# Substitutions in a minibinder against YoeB

The target is the mRNA interferase YoeB from the Microgenomates group.

Target sequence: MIAKFSPQLQKELEKIYQKEKKLSDRIEKQIELFEENSKHPSLRTHKLSGNLKDMWSISVTSSMRMIYMKLDEDNALFVKIGTHDEVYEK

Starting binder: MPIYRIKLYLKDKPGEKYEFEANSLLEALQKIFEFAENNPDFDPSKVVVYDFTVKDADGKETELNPDMLQDIINFFKENDPYVEKLLGKR

Modelled complex:
Amino acid sequence: MIAKFSPQLQKELEKIYQKEKKLSDRIEKQIELFEENSKHPSLRTHKLSGNLKDMWSISVTSSMRMIYMKLDEDNALFVKIGTHDEVYEK
Amino acid sequence: MPIYRIKLYLKDKPGEKYEFEANSLLEALQKIFEFAENNPDFDPSKVVVYDFTVKDADGKETELNPDMLQDIINFFKENDPYVEKLLGKR
């Protein structure tokens, strides 16, 4: 899989990179795993149920997830990062 | 089957409102960009999403965040190869 990032998520990730080193390192690790194998167990990849059909989620930390949509068989567009409440209820 | 409804206008023609319905986020994007391809005066670079809702099979409507859909549209408008894939072009 090739990971792409929406314009607003790119801005958020840049802020994290500047201010939150541990989280930034964790995001980089999880994205590398995703690109190598999007089904890697540590990602806890699953399709969202409910309001946003065809969106997918991966784990970043125990409390943080990233949300993506599939652009095609080989490309994923990540659109959001946040806690469970921030990514599932909005 | 859930029904997503998207309401938008163009920055240069804010009195002209457009509405799209779809069964998925990808289908909504397909309809918006197909409409732009077939209607030269509809420029997706000028799109402003102001309402984004989903209606489930029971008729329950939930308001979703239009900013996320706006961000995804902004990604596609700057990445023509993905617009072509979205529309099924080869």
């Amino acid at each position: 899989m090739i990971a792409k990032f929406s314009p607003q998520l790119q801005k958020e990730l840049e802020k994290i990179y500047q201010k939150e080193k541990k989280l930034s390192d964790r995001i980089e690790k999880q994205i590398e795993l995703f690109e190598e194998n999007s089904k890697h167990p540590s990602l806890r990849t699953h399709k969202l149920s409910g309001n946003l059909k065809d969106m997918w989620s991966i784990s970043v930390t125990s409390s943080m997830r990233m949300i993506y949509m599939k652009l095609d068989e080989d490309n994923a567009l990540f659109v959001k990062i946040g806690t469970h409440d921030e990514v599932y209820e909005k | 089957m859930p029904i997503y409804r998207i309401k938008l206008y163009l920055k240069d023609k804010p009195g002209e409102k457009y509405e799209f319905e779809a069964n998925s986020l990808l289908e909504a994007l397909q309809k918006i960009f197909e409409f732009a391809e077939n209607n030269p005066d509809f420029d997706p670079s000028k799109v402003v999403v102001y309402d984004f809702t989903v209606k489930d099979a029971d008729g329950k409507e939930t308001e979703l965040n239009p900013d996320m859909l706006q961000d995804i549209i902004n990604f596609f408008k700057e990445n023509d190869p993905y617009v072509e894939k979205l529309l099924g072009k080869r």

All structures and outcomes here come from computation, and none has been measured in an experiment.

## The binder's sheet and the hydrophobic center

The first variant combines P2L, Y4Q, M68S and I72T, and it is a far poorer predicted binder than the starting design. Originally, binder P2 rests on target K53 and binder Y4 hydrogen-bonds to the backbone of target N51 and K53, while binder M68 and I72 together cover target L52, M69, L77 and V79. The variant cannot be placed reliably on the target. Small polar side chains probably cover that hydrophobic patch badly, but any of the substitutions could contribute. The starting design remains the parent sequence, the best so far and the one from which the next variant is made.

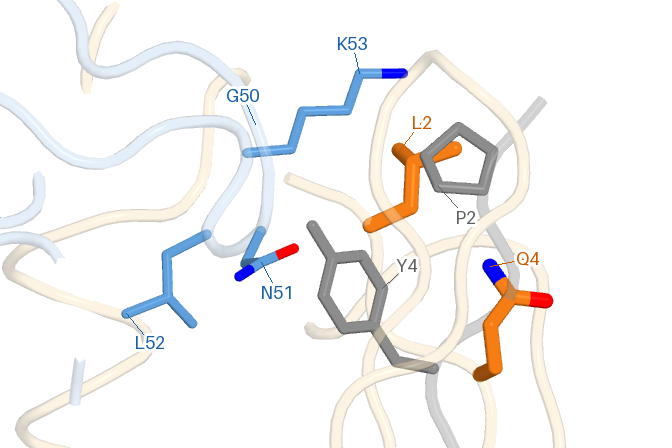
Y4Q and P2L, laid onto the earlier design's pose near target G50, N51, L52 and K53, with old side chains in gray, new ones in orange and target residues in blue. Here and below, any dashes link polar atoms that lie close in one sampled model; the text counts only contacts that most of the models share.

A57E leaves predicted binding about the same. Neither alanine nor glutamate makes a steady target contact from this binder loop. The hydrogen bond from binder Y4 to the backbone of target K53 disappears at little apparent cost, and the substitution is not kept.

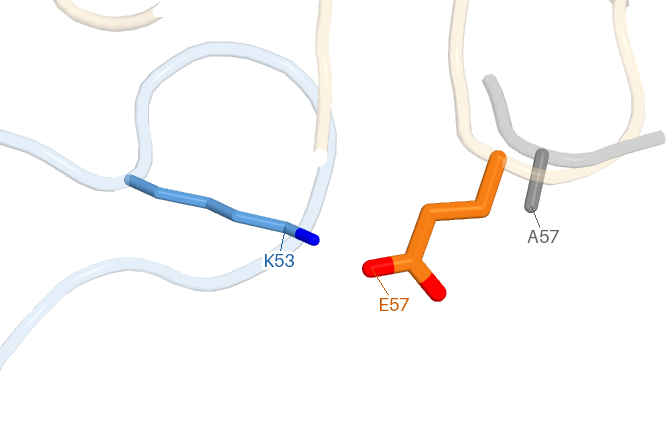
A57E, shown with target K53.

Together, L26Y, I72Q and K85N give a much poorer predicted binder. In the parent sequence, binder L26 in helix 1 and I72 in helix 2 both lean on target M69, and binder K85 in helix 3 forms a salt bridge with target D72. No dependable pose emerges for the variant, which is dropped. An amide among hydrophobic side chains is a plausible cause, though I72Q is not tested alone.

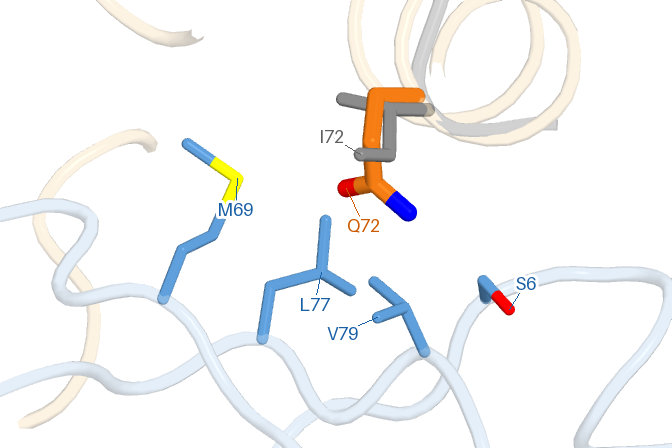
I72Q, superimposed on the earlier design's pose, with target S6, M69, L77 and V79.

The variant carrying L26R, N65V, D71H and F76M is also a far poorer predicted binder. It puts a charge where binder L26 meets target M69, removes the ring of binder F76 from target L71, and replaces binder D71, which hydrogen-bonds to target S6 and the backbone of Q8. Binder N65 only grazes target K90. The new pose is too uncertain to apportion the loss, and the parent sequence stands.

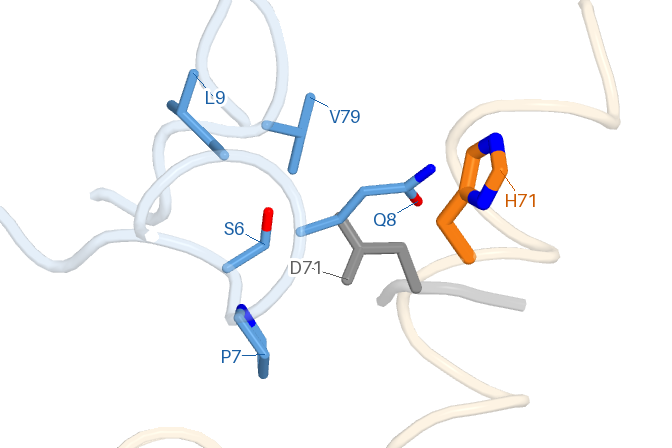
D71H, with target S6, P7, Q8, L9 and V79.

## Around target N51 to M55 and K80

With T62Y, L64H and M68F, the design is an equally good predicted binder, or nearly so. Binder Y62 settles against target N51, which the threonine hardly reaches. Binder H64 trades the leucine's packing on target N51 for a hydrogen bond and also lies against target L52 and K90. Binder F68 keeps target V79 but exchanges L52 for M55, while binder I72 loses target L77. This edge seems to accept larger rings without a net gain, and none is carried forward.

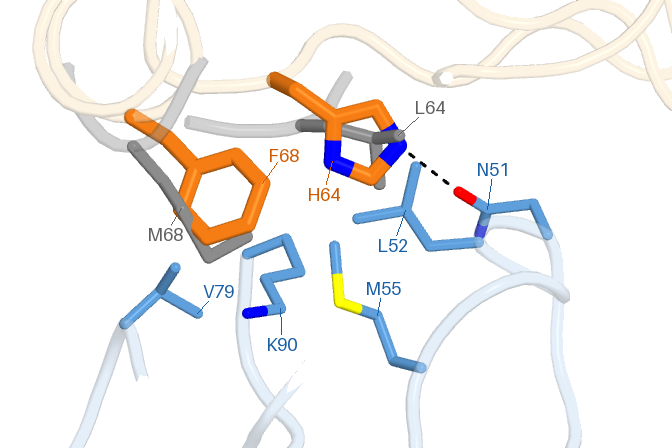
M68F and L64H, with target N51, L52, M55, V79 and K90.

L25R alone makes a far poorer predicted binder. The leucine, in binder helix 1, only brushes target M55 and M69, yet with arginine there the complex has no reliable arrangement. A long, charged side chain is probably hard to accommodate beside these methionines, so even a light contact can limit what a position accepts. Leucine stays.

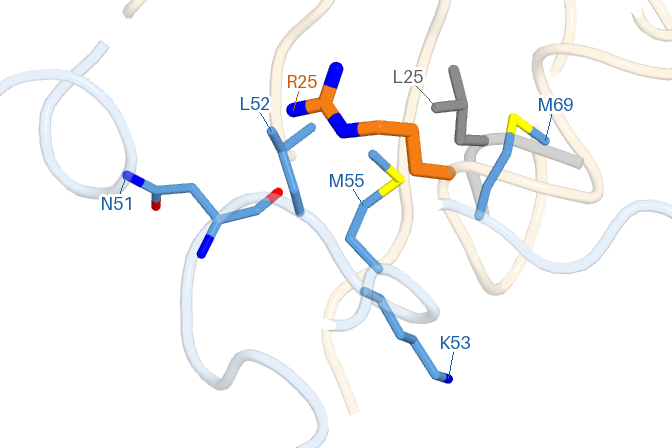
L25R, laid onto the earlier design's pose, with target N51, L52, K53, M55 and M69.

N65D, P66A and G88A together yield a better predicted binder. Where the binder's loop residue N65 only skims target K90, D65 rests against it and forms a salt bridge with target K80. Binder positions 66 and 88 have no steady target contact before or after. Elsewhere, the backbone of binder L26 gains a hydrogen bond to target D54 and binder K85 adds packing on target D72, while binder Y4 loses its bond to the backbone of target K53 and binder I72 loses target L77. The new charge pair is the most obvious explanation, but the alanines may also stabilize helices 2 and 3. This variant becomes the parent sequence.

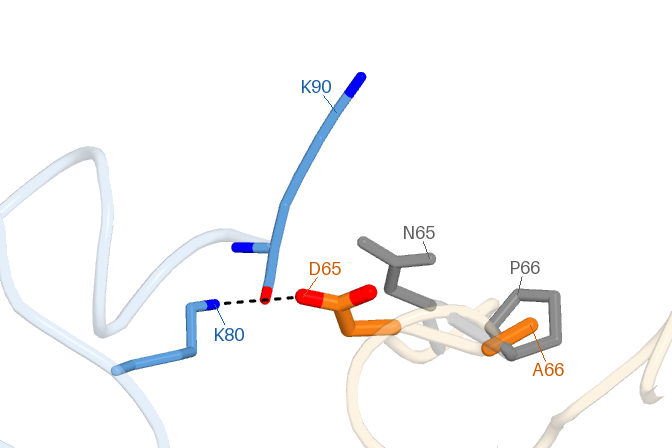
N65D and P66A, with target K80 and K90.

L25Q gives a poorer predicted binder. In the current parent sequence, binder L25 lies against target D54 and M55, and its backbone hydrogen-bonds to D54. Glutamine gives up these contacts for a bond to the backbone of target K53. Binder Y4 also shifts from target N51 to D54, and binder L26 loses its backbone bond, although binder I72 regains target L77. As with arginine, the result suggests that position 25 suits a nonpolar side chain, and leucine is retained.

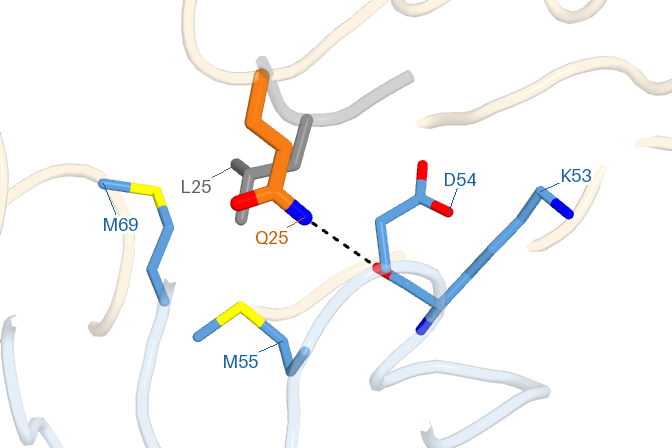
L25Q, with target K53, D54, M55 and M69.

Combining L29W, L64A and D65E produces a much poorer predicted binder. Binder L29 touches target M69 and binder L64 touches target N51, but neither replacement holds a steady contact. Binder E65 keeps the salt bridge to target K80 while losing K90, binder Y4 lets go of target N51, and binder L26 loses its bond to target D54. A looser hold on this target loop may explain the result, though the substitutions cannot be separated. All are discarded.

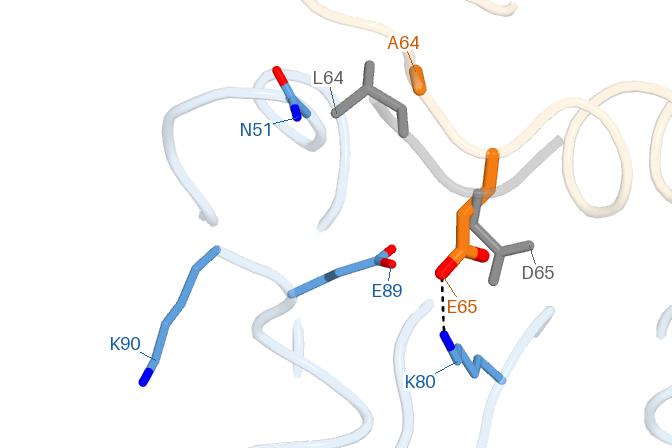
D65E and L64A, with target N51, K80, E89 and K90.

## The target's sheet and the flanks of the interface

The variant with S24Y, V54K and Y82F is a far poorer predicted binder. Binder F82 sits on target K4, L71 and N75 as the tyrosine does, but without the hydroxyl it cannot hydrogen-bond to N75. Binder K54 keeps the valine's contact with target N51 and adds a bond to the backbone of target G50, while binder position 24 stays marginal. Binder Y4 and L25 lose packing on target N51 and M55, respectively, and binder L26 loses its bond to target D54. Either the missing hydroxyl or the disturbance along the target loop could be responsible. The parent sequence is unchanged.

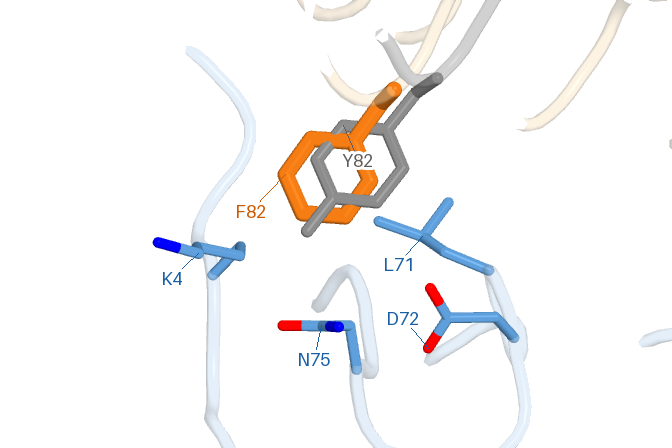
Y82F, with target K4, L71, D72 and N75.

N23S, F75Y, F76L and K85S result in a comparable predicted binder. Binder Y75 keeps target K4 and L77 and swaps L71 for P7. Binder L76 only grazes target L71, whereas the phenylalanine covers both M69 and L71, and binder S85 gives up the salt bridge with target D72. Binder position 23 still just brushes target K53, and binder I72 regains target L77. The lost contacts may be dispensable, or the gains may offset them. The variant is not adopted.

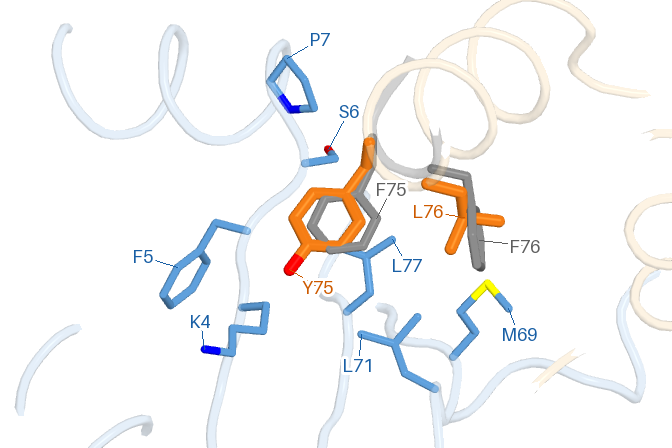
F75Y and F76L, with target K4, P7, M69, L71 and L77 among the residues drawn.

Introducing I3V, L25M, D51S and K77A makes a better predicted binder. Of these binder positions, only 25 is in steady contact with the target: methionine keeps the leucine's packing on target M55 but drops its contacts with D54. Farther away, binder K89 gains a hydrogen bond to the backbone of target K70. Methionine fits the apparent preference for a nonpolar residue at 25, but the contacts do not clearly explain the gain. All four substitutions pass into the parent sequence.

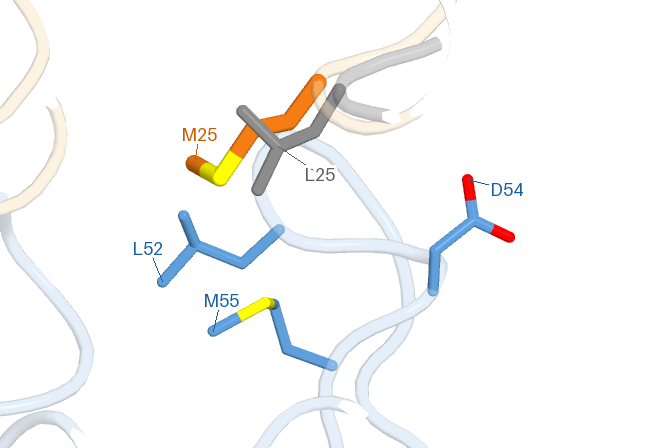
L25M, with target L52, D54 and M55.

With N23L, S24Y and K89Y, the design is a poorer predicted binder. Binder K89 hydrogen-bonds to the backbone of target K70 and L71, whereas Y89 lies on target D72, and binder K85 loses its own packing there. Binder positions 23 and 24 lose their faint contact with target K53, and binder Y4 no longer packs against target N51. Binder M25, M68 and I72 pick up contacts with target D54, M55 and L77, respectively, but these apparently do not compensate. The variant is set aside.

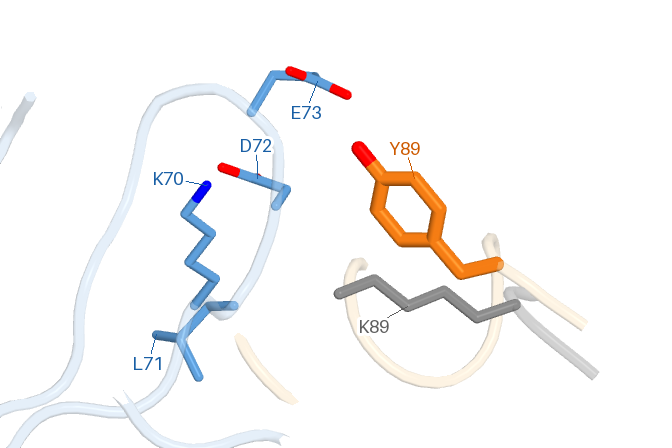
K89Y, with target K70, L71, D72 and E73.

## Binder helix 2 against target S6 to Q8 and V79

N74Q by itself gives a better predicted binder. The asparagine in binder helix 2 has no steady target contact, and the longer glutamine only just reaches target P7, while binder K89 loses its bond to the backbone of target K70. These contacts hardly account for the improvement, though glutamine's greater tendency to form helices may contribute. Q74 joins the parent sequence.

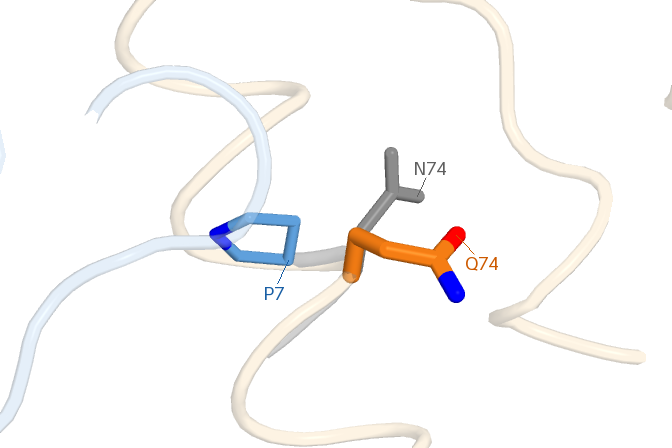
N74Q, with target P7.

E63W, D71N and Y82F together make a far poorer predicted binder. Binder position 63 stays clear of the target, and binder N71 retains the aspartate's hydrogen bonds to target S6 and the backbone of Q8. The visible loss is again the bond from binder Y82 to target N75. Charge may matter too: target P7 to L9 begin a helix, where exposed backbone NH groups generally favor a carboxylate over a neutral amide. Neither effect is isolated, and the variant is not kept.

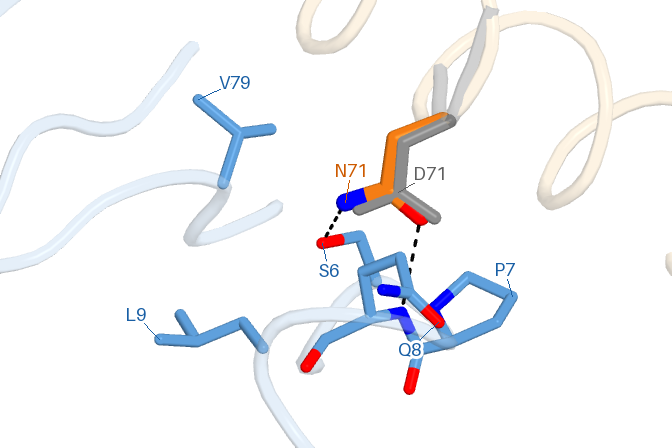
D71N, with target S6, P7, Q8, L9 and V79.

The single substitution D71F yields a much poorer predicted binder. The phenylalanine still touches target Q8, but the hydrogen bonds to target S6 and the Q8 backbone are gone. This is the cleanest evidence that the start of this target helix needs a polar partner, and it agrees with the variants containing histidine and asparagine here. Aspartate stays.

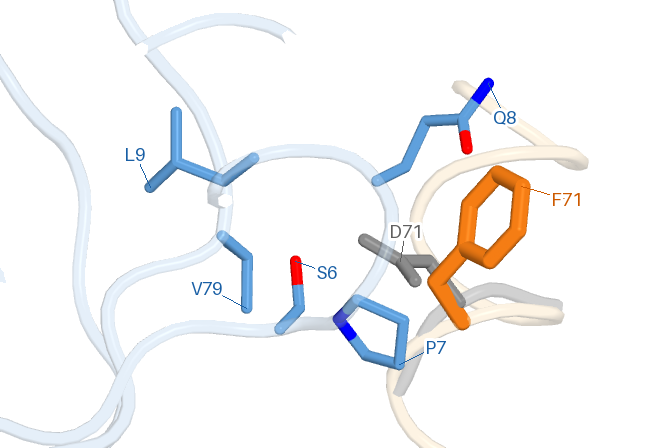
D71F, with target S6, P7, Q8, L9 and V79.

The variant combining M25N, L26I, M68L and I72R is a far poorer predicted binder. In the parent sequence, binder M25 covers target M55, binder M68 and I72 share target V79, and I72 also meets target M69. Binder L26 only skims target D54. The variant has no trustworthy pose and is dropped. Polar residues at 25 and 72 are the likeliest cause, in line with earlier variants, though the milder substitutions may contribute.

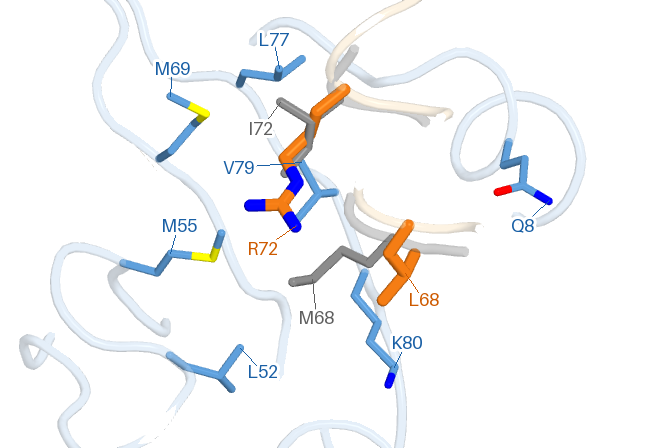
I72R and M68L, with target Q8, L52, M55, M69, L77, V79 and K80.

## The whole interface

The best design is the N74Q variant, which carries I3V, L25M, D51S, N65D, P66A, N74Q, K77A and G88A. It is a far better predicted binder than the starting design, and its interface is modelled with confidence.

Final binder: MPVYRIKLYLKDKPGEKYEFEANSMLEALQKIFEFAENNPDFDPSKVVVYSFTVKDADGKETELDADMLQDIIQFFAENDPYVEKLLAKR

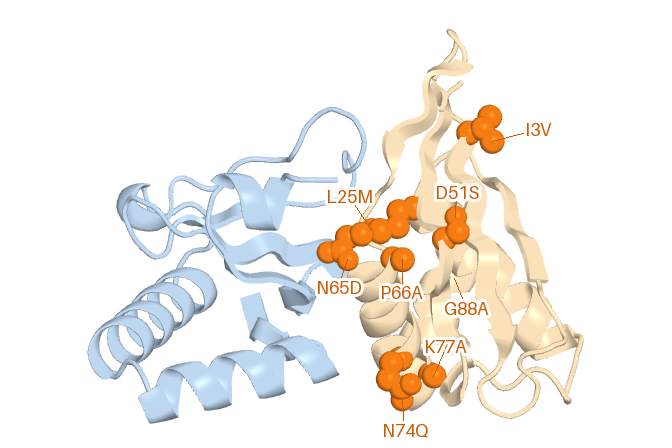
The final complex, with the target in pale blue, the binder in pale orange and side chains that differ from the start as orange spheres.

The predictions favor a hydrophobic center, with binder M68, I72, F75 and F76 spread over target M69, L71, L77 and V79, and a leucine or methionine at binder position 25 beside target M55. There is some latitude, since F68, Y75 and L76 each appear in variants with little change in predicted binding.

Around that center, they favor matched polar groups: binder D71 at target S6 and the Q8 backbone, binder D65 opposite target K80, and probably the hydroxyl of binder Y82 at target N75. Binder Y4, V54 and L64 gather around target N51, while the salt bridge from binder K85 to target D72 appears less important. Helix-friendly residues outside the main contacts may also help.

The clearest things to avoid are arginine or glutamine at binder position 25 and phenylalanine at 71, each of which lowers predicted binding on its own. Polar or charged residues at 72 and phenylalanine at 82 also look unfavorable, though that evidence comes only from combined substitutions.